The target, a translationally-controlled tumor protein homolog, poses a problem of mixed chemistry. Its helices present a nonpolar patch among lysines, whose side chains are hydrocarbon along their length and positively charged at the tip. A binder has to cover the patch without stranding those charges away from water.

Target sequence: MIIYKDIISGDELLADTFKINEVDGVLWEADCRKYTKNKNENFELEGANPSAEDEEEDAGGEGEQVMVHDIEDQFRLVWLKTEEGMKPSKDDYKSHLKSYIKKVNNKLKENGASEETIKQFQSGAAGAMKKILANYDNYDVLMGSSMDGSAMHVLIDFREDGVTPYATLWKHGLTEYKV

Starting minibinder, 65 residues: GYEDAKEVLKMARKVVKDPKSLEILEEIFESDEDYADELYVMLSFTDDPEEREKIIKKFLKEVQQ

The two are predicted to dock like this:
């Protein structure tokens, strides 16, 4: 099993258990799955209060369930939101992404990546950025568990079939960790 | 953005001597500002003037296709 870690933050973002497709030489798209998770599952760690936290408070009855993406749940990804509860503006995201691409390029050089790998990243990065920005309205934006805003933002959208969610990650922003 | 277009054009003037190429870049950026951001990122990978000229020439060729 391979865990893919953010080369900037060290956060775990993906694993080889996901179906991964390479796009434009610089992006990975991982097919995801949404499922219902019982919100009350997480309250046990806090309260140690079995009678009260068994939780009739769910008032919504079976409605105390949340829909989560498997990648989000598995790697504890955090939704990136402003104080107003919305994703970053396209301009703010663009500024982040330009800075991020430069950081990835510098990290590849610092880590001794092959000239072929660096060239692959450099040749595809700007075009991929343009495609991402053109579709920005459709993305949800998440970050790794450390909440390092300078590191990779993981983007989630639906495939053209309208039913399969997928996550977009930067191939060269990831390092392998064999478990 | 428009500020990135000005900055990219300043960088291009340092390494591209053909005035026609510079004029075409300006027209491209006026038609779609996202091209300036794209070229800005490409140029940010290197400080080498020869590599920057190569990048700009390749960019012009691909956009004019």
């Amino acid at each position: 099993m391979i865990i893919y870690k953010d080369i900037i933050s060290g956060d775990e973002l993906l694993a080889d258990t996901f179906k991964i497709n390479e796009v434009d030489g610089v992006l990975w798209e991982a097919d995801c799955r949404k499922y219902t998770k019982n919100k009350n599952e997480n309250f046990e760690l806090e309260g140690a209060n079995p009678s009260a936290e068994d939780e009739e408070e769910d008032a919504g009855g079976e409605g105390e369930q949340v829909m989560v993406h498997d990648i989000e749940d598995q790697f504890r990804l955090v939704w990136l939101k402003t104080e107003e509860g919305m994703k970053p503006s396209k301009d703010d995201y663009k500024s982040h992404l330009k800075s991020y691409i430069k950081k990835v390029n510098n990290k590849l050089k610092e880590n001794g990546a092959s000239e072929e790998t660096i060239k692959q990243f450099q040749s595809g990065a700007a075009g991929a950025m343009k495609k991402i920005l053109a579709n920005y309205d459709n993305y949800d934006v998440l970050m790794g568990s450390s909440m390092d805003g300078s590191a990779m933002h993981v983007l989630i959208d639906f495939r053209e079939d309208g039913v399969t969610p997928y996550a977009t990650l930067w191939k060269h922003g990831l390092t392998e960790y064999k478990v | 953005g428009y500020e990135d277009a000005k900055e990219v054009l300043k960088m291009a003037r340092k390494v591209v001597k053909d005035p026609k190429s510079l004029e075409i870049l300006e027209e491209i950026f006026e038609s779609d500002e996202d091209y300036a951001d794209e070229l800005y990122v490409m140029l940010s990978f290197t400080d080498d003037p020869e590599e920057r000229e190569k990048i700009i020439k390749k960019f012009l060729k691909e956009v004019q296709q």

All structures and outcomes here are computed predictions, and none is measured. Residues numbered 94 and above belong to the target, and the others named belong to the binder.

The starting design binds mainly through helix 3. Val41, Met42 and Phe45 cover the patch around Ile101, Phe121, Ala126 and Met129, while Tyr40 lies against Lys98. Salt bridges join Asp37 to Lys94 and Lys98, Glu38 to Lys130, and Asp4 of helix 1 to Lys98. Each variant is made from the template, the best design so far, and is compared with it.

## Variant 1

Carrying Tyr35→Lys, Glu38→Asn and Phe45→Met, the design is predicted to be a weaker binder than the template. Asn38 gives up the salt bridge to Lys130, and Lys35 loses the tyrosine's faint contact with it. Met45 keeps the phenylalanine's packing partners. Poorer charge matching near Lys130 is a plausible cause, though no swap is isolated.

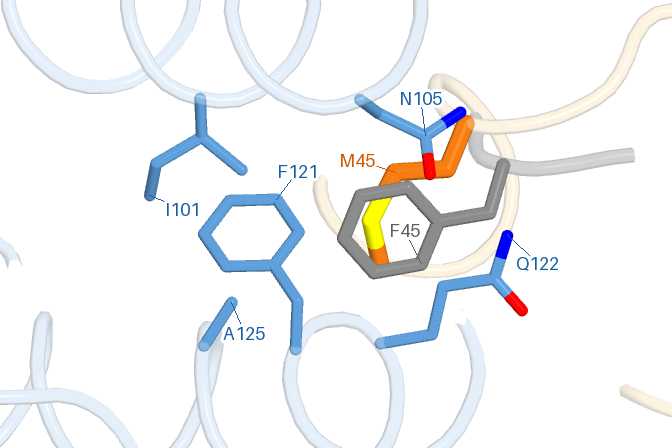
Phe45→Met, with the old side chain gray and the new one orange, faces target Ile101, Asn105, Phe121 and Gln122 in blue. Here and below, any dashes link polar atoms that lie close in one sampled model; only those that persist from model to model count as bonds in the text.

## Variant 2

The expected effect of Ser31→Lys is that binding gets neither stronger nor weaker. This helix 2 position makes no lasting contact with the target in either form.

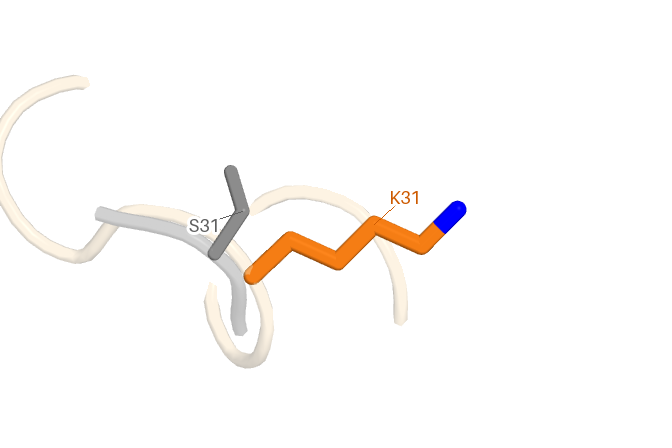
Ser31→Lys, with no target residue near enough to draw.

## Variant 3

If Glu38→Ala is made, the design is predicted to bind worse. Alanine rests on Ala126 but forfeits the salt bridge to Lys130, and the backbone hydrogen bond between Phe45 and Lys109 also goes. A methyl group seems too short to replace what glutamate offers the lysine.

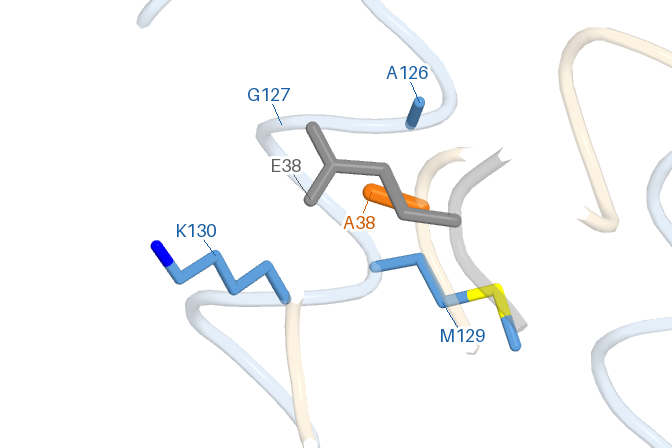
Glu38→Ala beside target Ala126, Met129 and Lys130.

## Variant 4

With Val41→Tyr, the design is modelled as a far weaker binder. Valine fits among Ile101, Ala126 and Met129, whereas the tyrosine variant cannot be placed reliably on the target. The ring is probably too large for this central position.

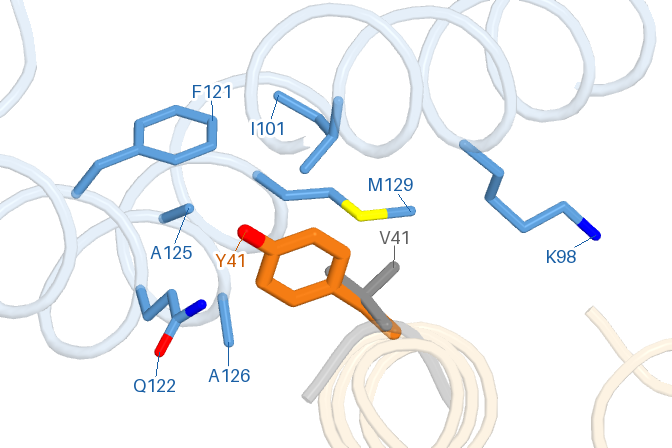
Val41→Tyr among target Ile101, Phe121, Ala126 and Met129.

## Variant 5

The computed effect of Phe45→Leu is that binding stays about the same. Leucine keeps Ile101, Asn105 and Gln122, trades Phe121 for Lys102, and has a backbone hydrogen bond with Asn105 instead of Lys109. An aromatic ring appears dispensable here.

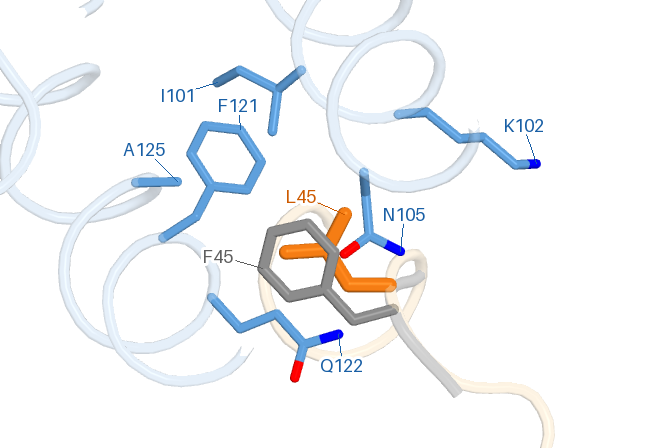
Phe45→Leu beside target Ile101, Lys102, Asn105, Phe121 and Gln122.

## Variant 6

If Tyr35→Asp, Glu38→Gly and Phe45→Leu are made, the design is expected to bind worse. Asp35 takes over the bridge to Lys130, but Gly38 only grazes Ala126 and the binder shifts, leaving Leu45 against just Lys102 and Asn105. Met42 gains Gln122, while Asp37 loses its bridge to Lys98 and Val41 leaves Ala126. Since leucine alone is tolerated, suspicion falls on the other swaps or the combination, and glycine is known to destabilize helices.

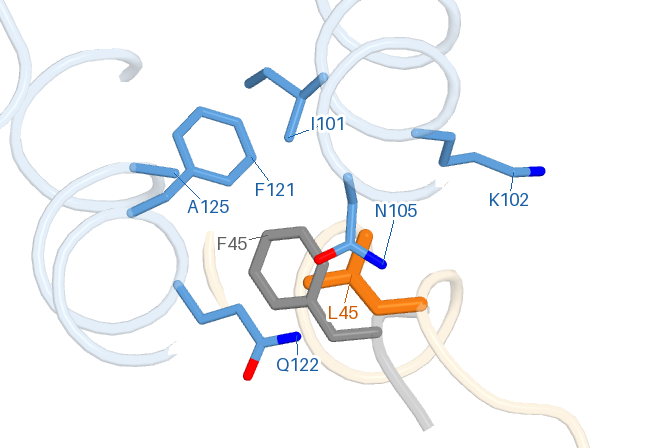
Phe45→Leu with target Ile101, Lys102, Asn105 and Gln122.

## Variant 7

Carrying Tyr35→Phe, the binder is predicted to be little different from the template. Both rings merely brush Lys130, so the hydroxyl seems to contribute little.

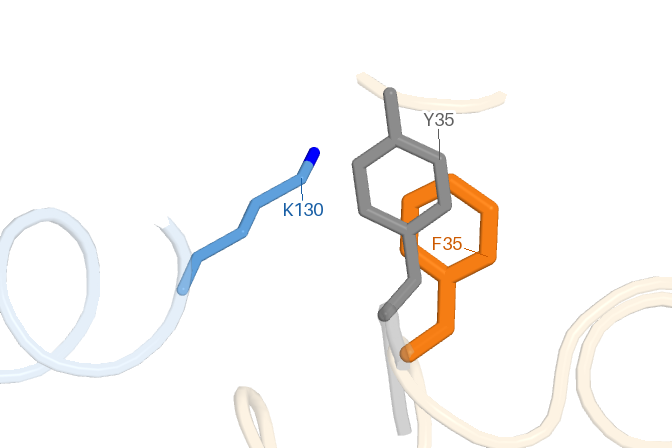
Tyr35→Phe near target Lys130.

## Variant 8

The modelled effect of Tyr35→Glu, Glu38→Met and Ile56→Val is that binding hardly changes. The bridge to Lys130 passes to Glu35, and Met38 lies against Ala126, Met129 and Lys130, while Val41 loses Ala126. Position 56, in helix 4, stays out of the interface. The relocated charge and new packing may together make up for Glu38.

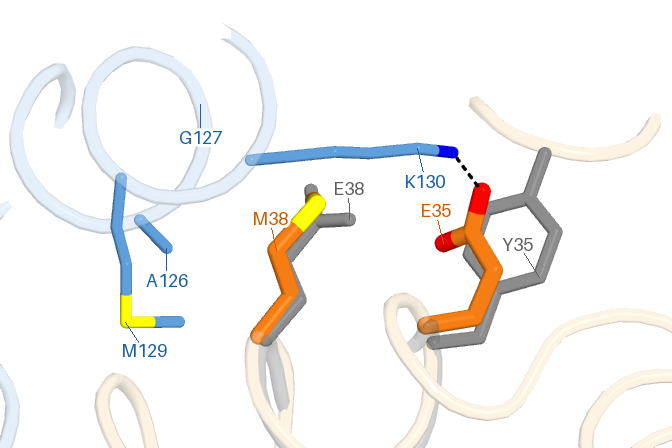
Glu38→Met and Tyr35→Glu beside target Ala126, Met129 and Lys130.

## Variant 9

If Phe45→Ile is made, the design is predicted to bind about equally well. Like leucine, isoleucine exchanges Phe121 for Lys102. Backbone hydrogen bonds with Asn105 and Gln122 replace the one with Lys109, which now pairs with Asp47. These added polar contacts bring no evident net gain.

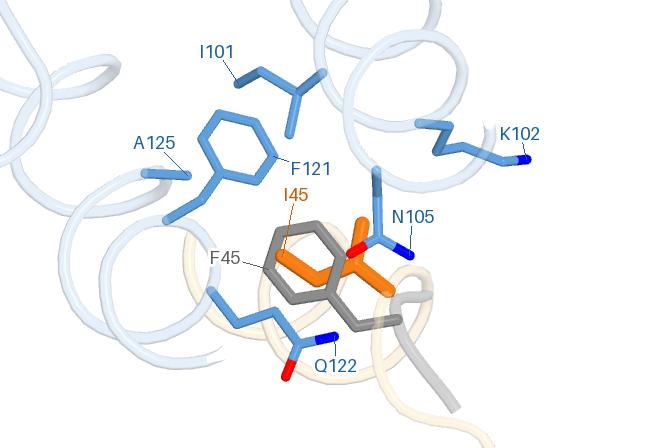
Phe45→Ile beside target Ile101, Lys102, Asn105 and Gln122.

## Variant 10

Bearing Asp4→Glu, Val41→Trp and Phe45→Ser, the design is expected to be a far weaker binder. No dependable bound arrangement emerges, so the fate of the bridge from position 4 to Lys98 is unknown. Tryptophan may crowd the valine's niche, and serine offers little to the nonpolar surface under Phe45, but the effects cannot be separated.

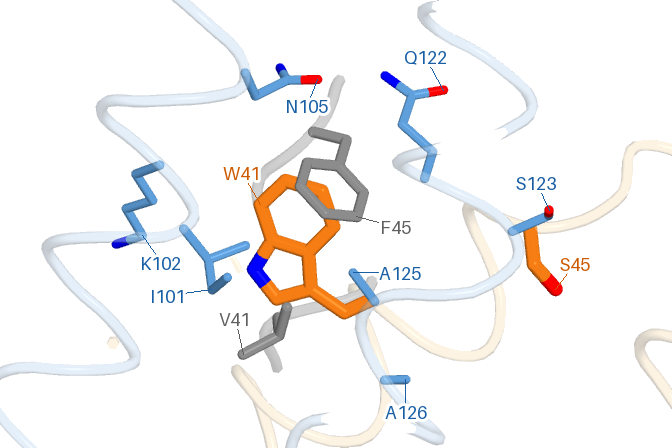
Val41→Trp and Phe45→Ser near target Ile101, Asn105, Gln122 and Ala126.

## Variant 11

The predicted effect of Glu38→Tyr is that binding holds roughly level. Tyrosine replaces the salt bridge with packing against Met129 and Lys130, and Val41 loses Ala126. The contrast with alanine suggests that, in this template, contact along the lysine can stand in for charge pairing.

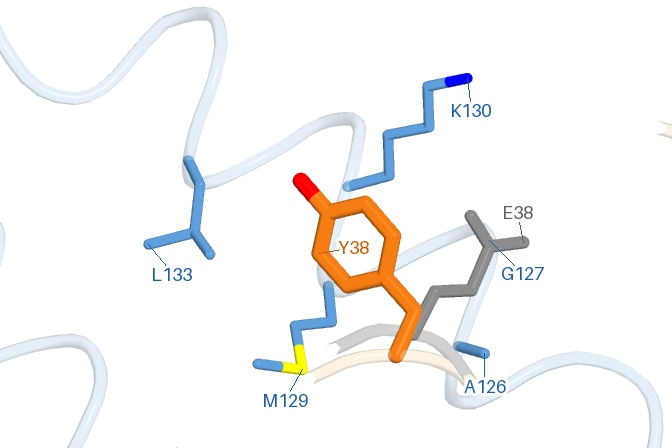
Glu38→Tyr beside target Ala126, Met129, Lys130 and Leu133.

## Variant 12

If Val16→Thr is made, the design is expected to bind about as well as the template. The swap adds a hydroxyl in a loop, where neither residue steadily engages the target.

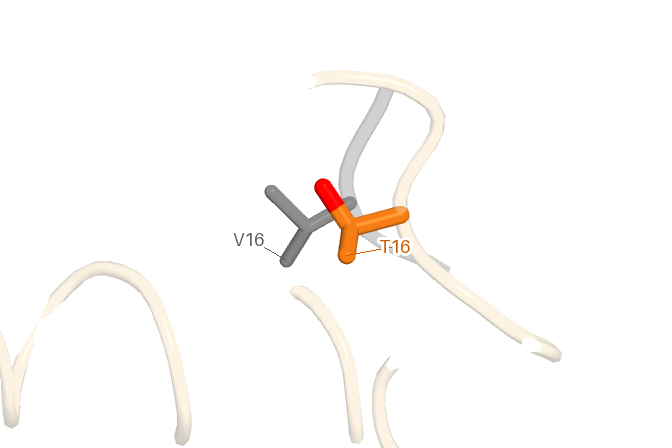
Val16→Thr, with no target residue within drawing range.

## Variant 13

Carrying Tyr35→Ile, the design is computed to be much the same binder. The glancing contact with Lys130 disappears, apparently at little cost.

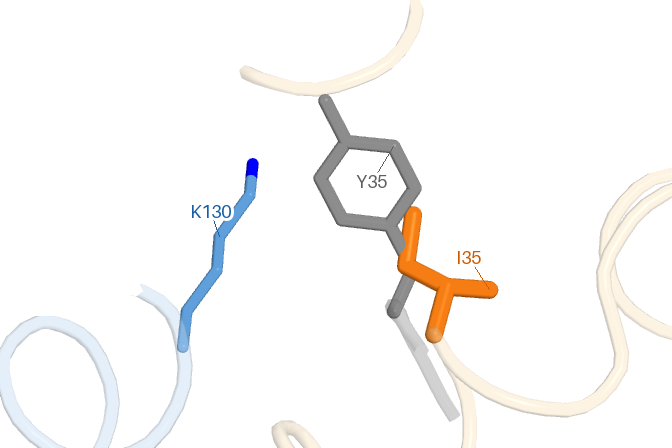
Tyr35→Ile near target Lys130.

## Variant 14

The predicted effect of Asp34→Trp is that binding gets far stronger. Aspartate, early in helix 3, only skims Lys94 and Lys130, whereas tryptophan settles against Ala126, Met129 and Lys130. Phe45 gains a backbone hydrogen bond with Asn105, although Val41 loses Ile101 and Met42 loses Ala126. Burying nonpolar surface in place of a poorly paired charge probably outweighs those losses. This variant becomes the template.

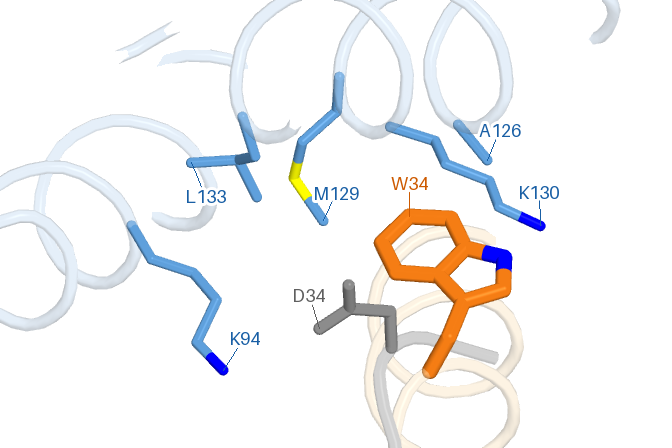
Asp34→Trp among target Lys94, Ala126, Met129, Lys130 and Leu133.

## Variant 15

If Tyr2→Glu, Trp34→Leu and Ile56→Val are made, the design is predicted to bind better. Leu34 keeps Lys130 but exchanges Ala126 and Met129 for Leu133 and Ala134, farther along the target helix. Asp32 now forms a salt bridge with Lys130, Tyr35 leans on the same lysine, and Glu38 reaches Ala126. Ser44 loses contact with Lys102, and Phe45 loses its backbone hydrogen bonds.

Positions 2 and 56 lie outside the interface, so a reasonable but unproven reading is that the smaller leucine lets its neighbors close around Lys130. All three swaps pass into the new template.

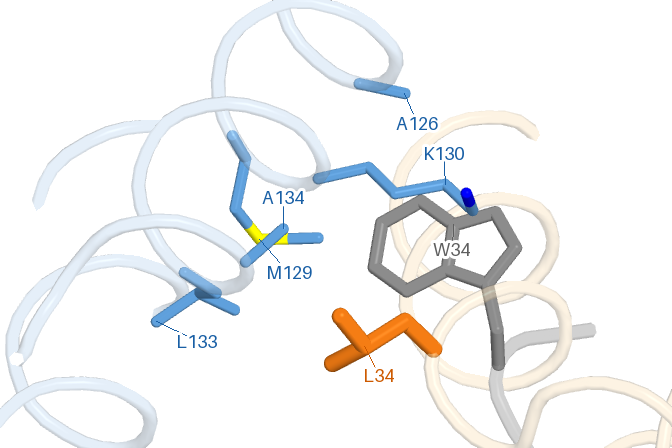
Trp34→Leu beside target Met129, Lys130, Leu133 and Ala134.

## Variant 16

With Glu38→Phe, the design is modelled as a far weaker binder. Glutamate in this template lies against Ala126 and Lys130, and phenylalanine trades Ala126 for Met129. Asp32 and Leu34 both lose Lys130, and Asp4 loses its bridge to Lys94, its current partner. Val41 gains Lys98, and Phe45 recovers its hydrogen bond with Lys109. Since the starting design tolerates tyrosine here, the ring probably disturbs the newer arrangement around Lys130.

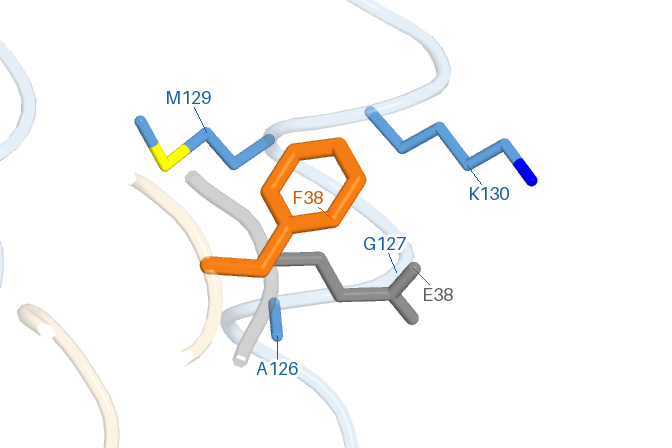
Glu38→Phe beside target Ala126, Met129 and Lys130.

## Variant 17

The expected effect of Gly1→Ser, Val16→Thr and Glu38→Met is that binding gets weaker. Met38 touches Ala126 and Lys130 as glutamate does, position 1 still grazes Lys94, and position 16 remains apart from the target. The contacts do not explain the decline, though losing a negative charge near Lys130 may contribute.

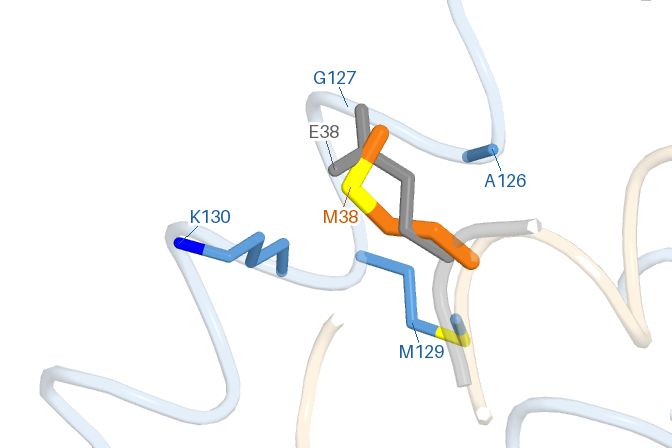
Glu38→Met beside target Ala126, Met129 and Lys130.

## Variant 18

If Asp4→Trp, Asp37→Asn and Met42→Val are made, the design is predicted to bind far worse. In the template both aspartates pair with Lys94, Asp37 also pairs with Lys98, and Met42 covers Ala126. The variant yields no trustworthy complex. Removing both acids from these lysines is a plausible cause, but the bulk of tryptophan or the shorter residue at 42 could share the blame.

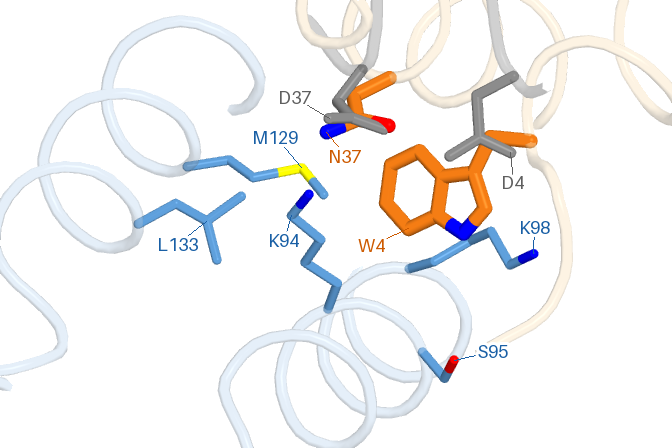
Asp4→Trp and Asp37→Asn near target Lys94, Lys98, Met129 and Leu133.

## What the site favors

The best design overall is variant 15, which differs from the start by Tyr2→Glu, Asp34→Leu and Ile56→Val. Its interface is modelled with confidence, and its predicted binding is far stronger than that of the starting design.

Final sequence: GEEDAKEVLKMARKVVKDPKSLEILEEIFESDELYADELYVMLSFTDDPEEREKIVKKFLKEVQQ

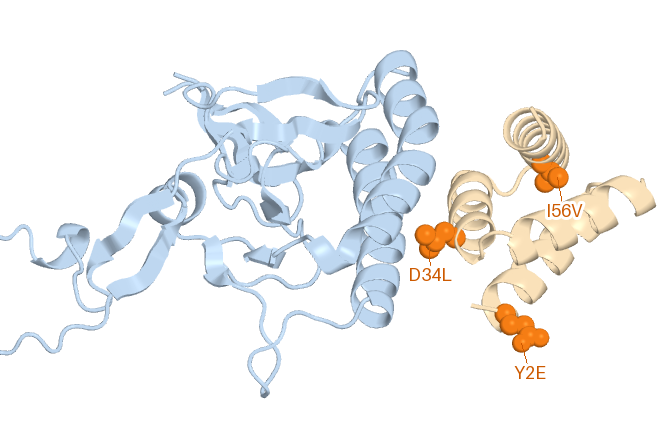
The final complex, with the target pale blue, the binder pale orange and the side chains that differ from the start as orange spheres.

The predictions favor a nonpolar stripe along helix 3, at binder positions 34, 41 and 45. A hydrophobic residue at 34 gives the clearest gain, and the best design uses leucine to reach target Lys130, Leu133 and Ala134. Position 41 suits the compact valine, with Tyr40 and Met42 adding contact on either side. Position 45 accepts phenylalanine, leucine or isoleucine against Ile101 and Asn105, at least in the starting design.

Around that stripe, the predictions favor acids beside the target's lysines: Asp4 and Asp37 toward Lys94 and Lys98, and Asp32 and Glu38 toward Lys130. They disfavor large aromatic residues at 41, very small ones at 38, and phenylalanine at 38 once the neighboring residues surround Lys130. Serine at 45 and removal of the acids at 4 and 37 also look unfavorable, though that evidence comes only from combined swaps.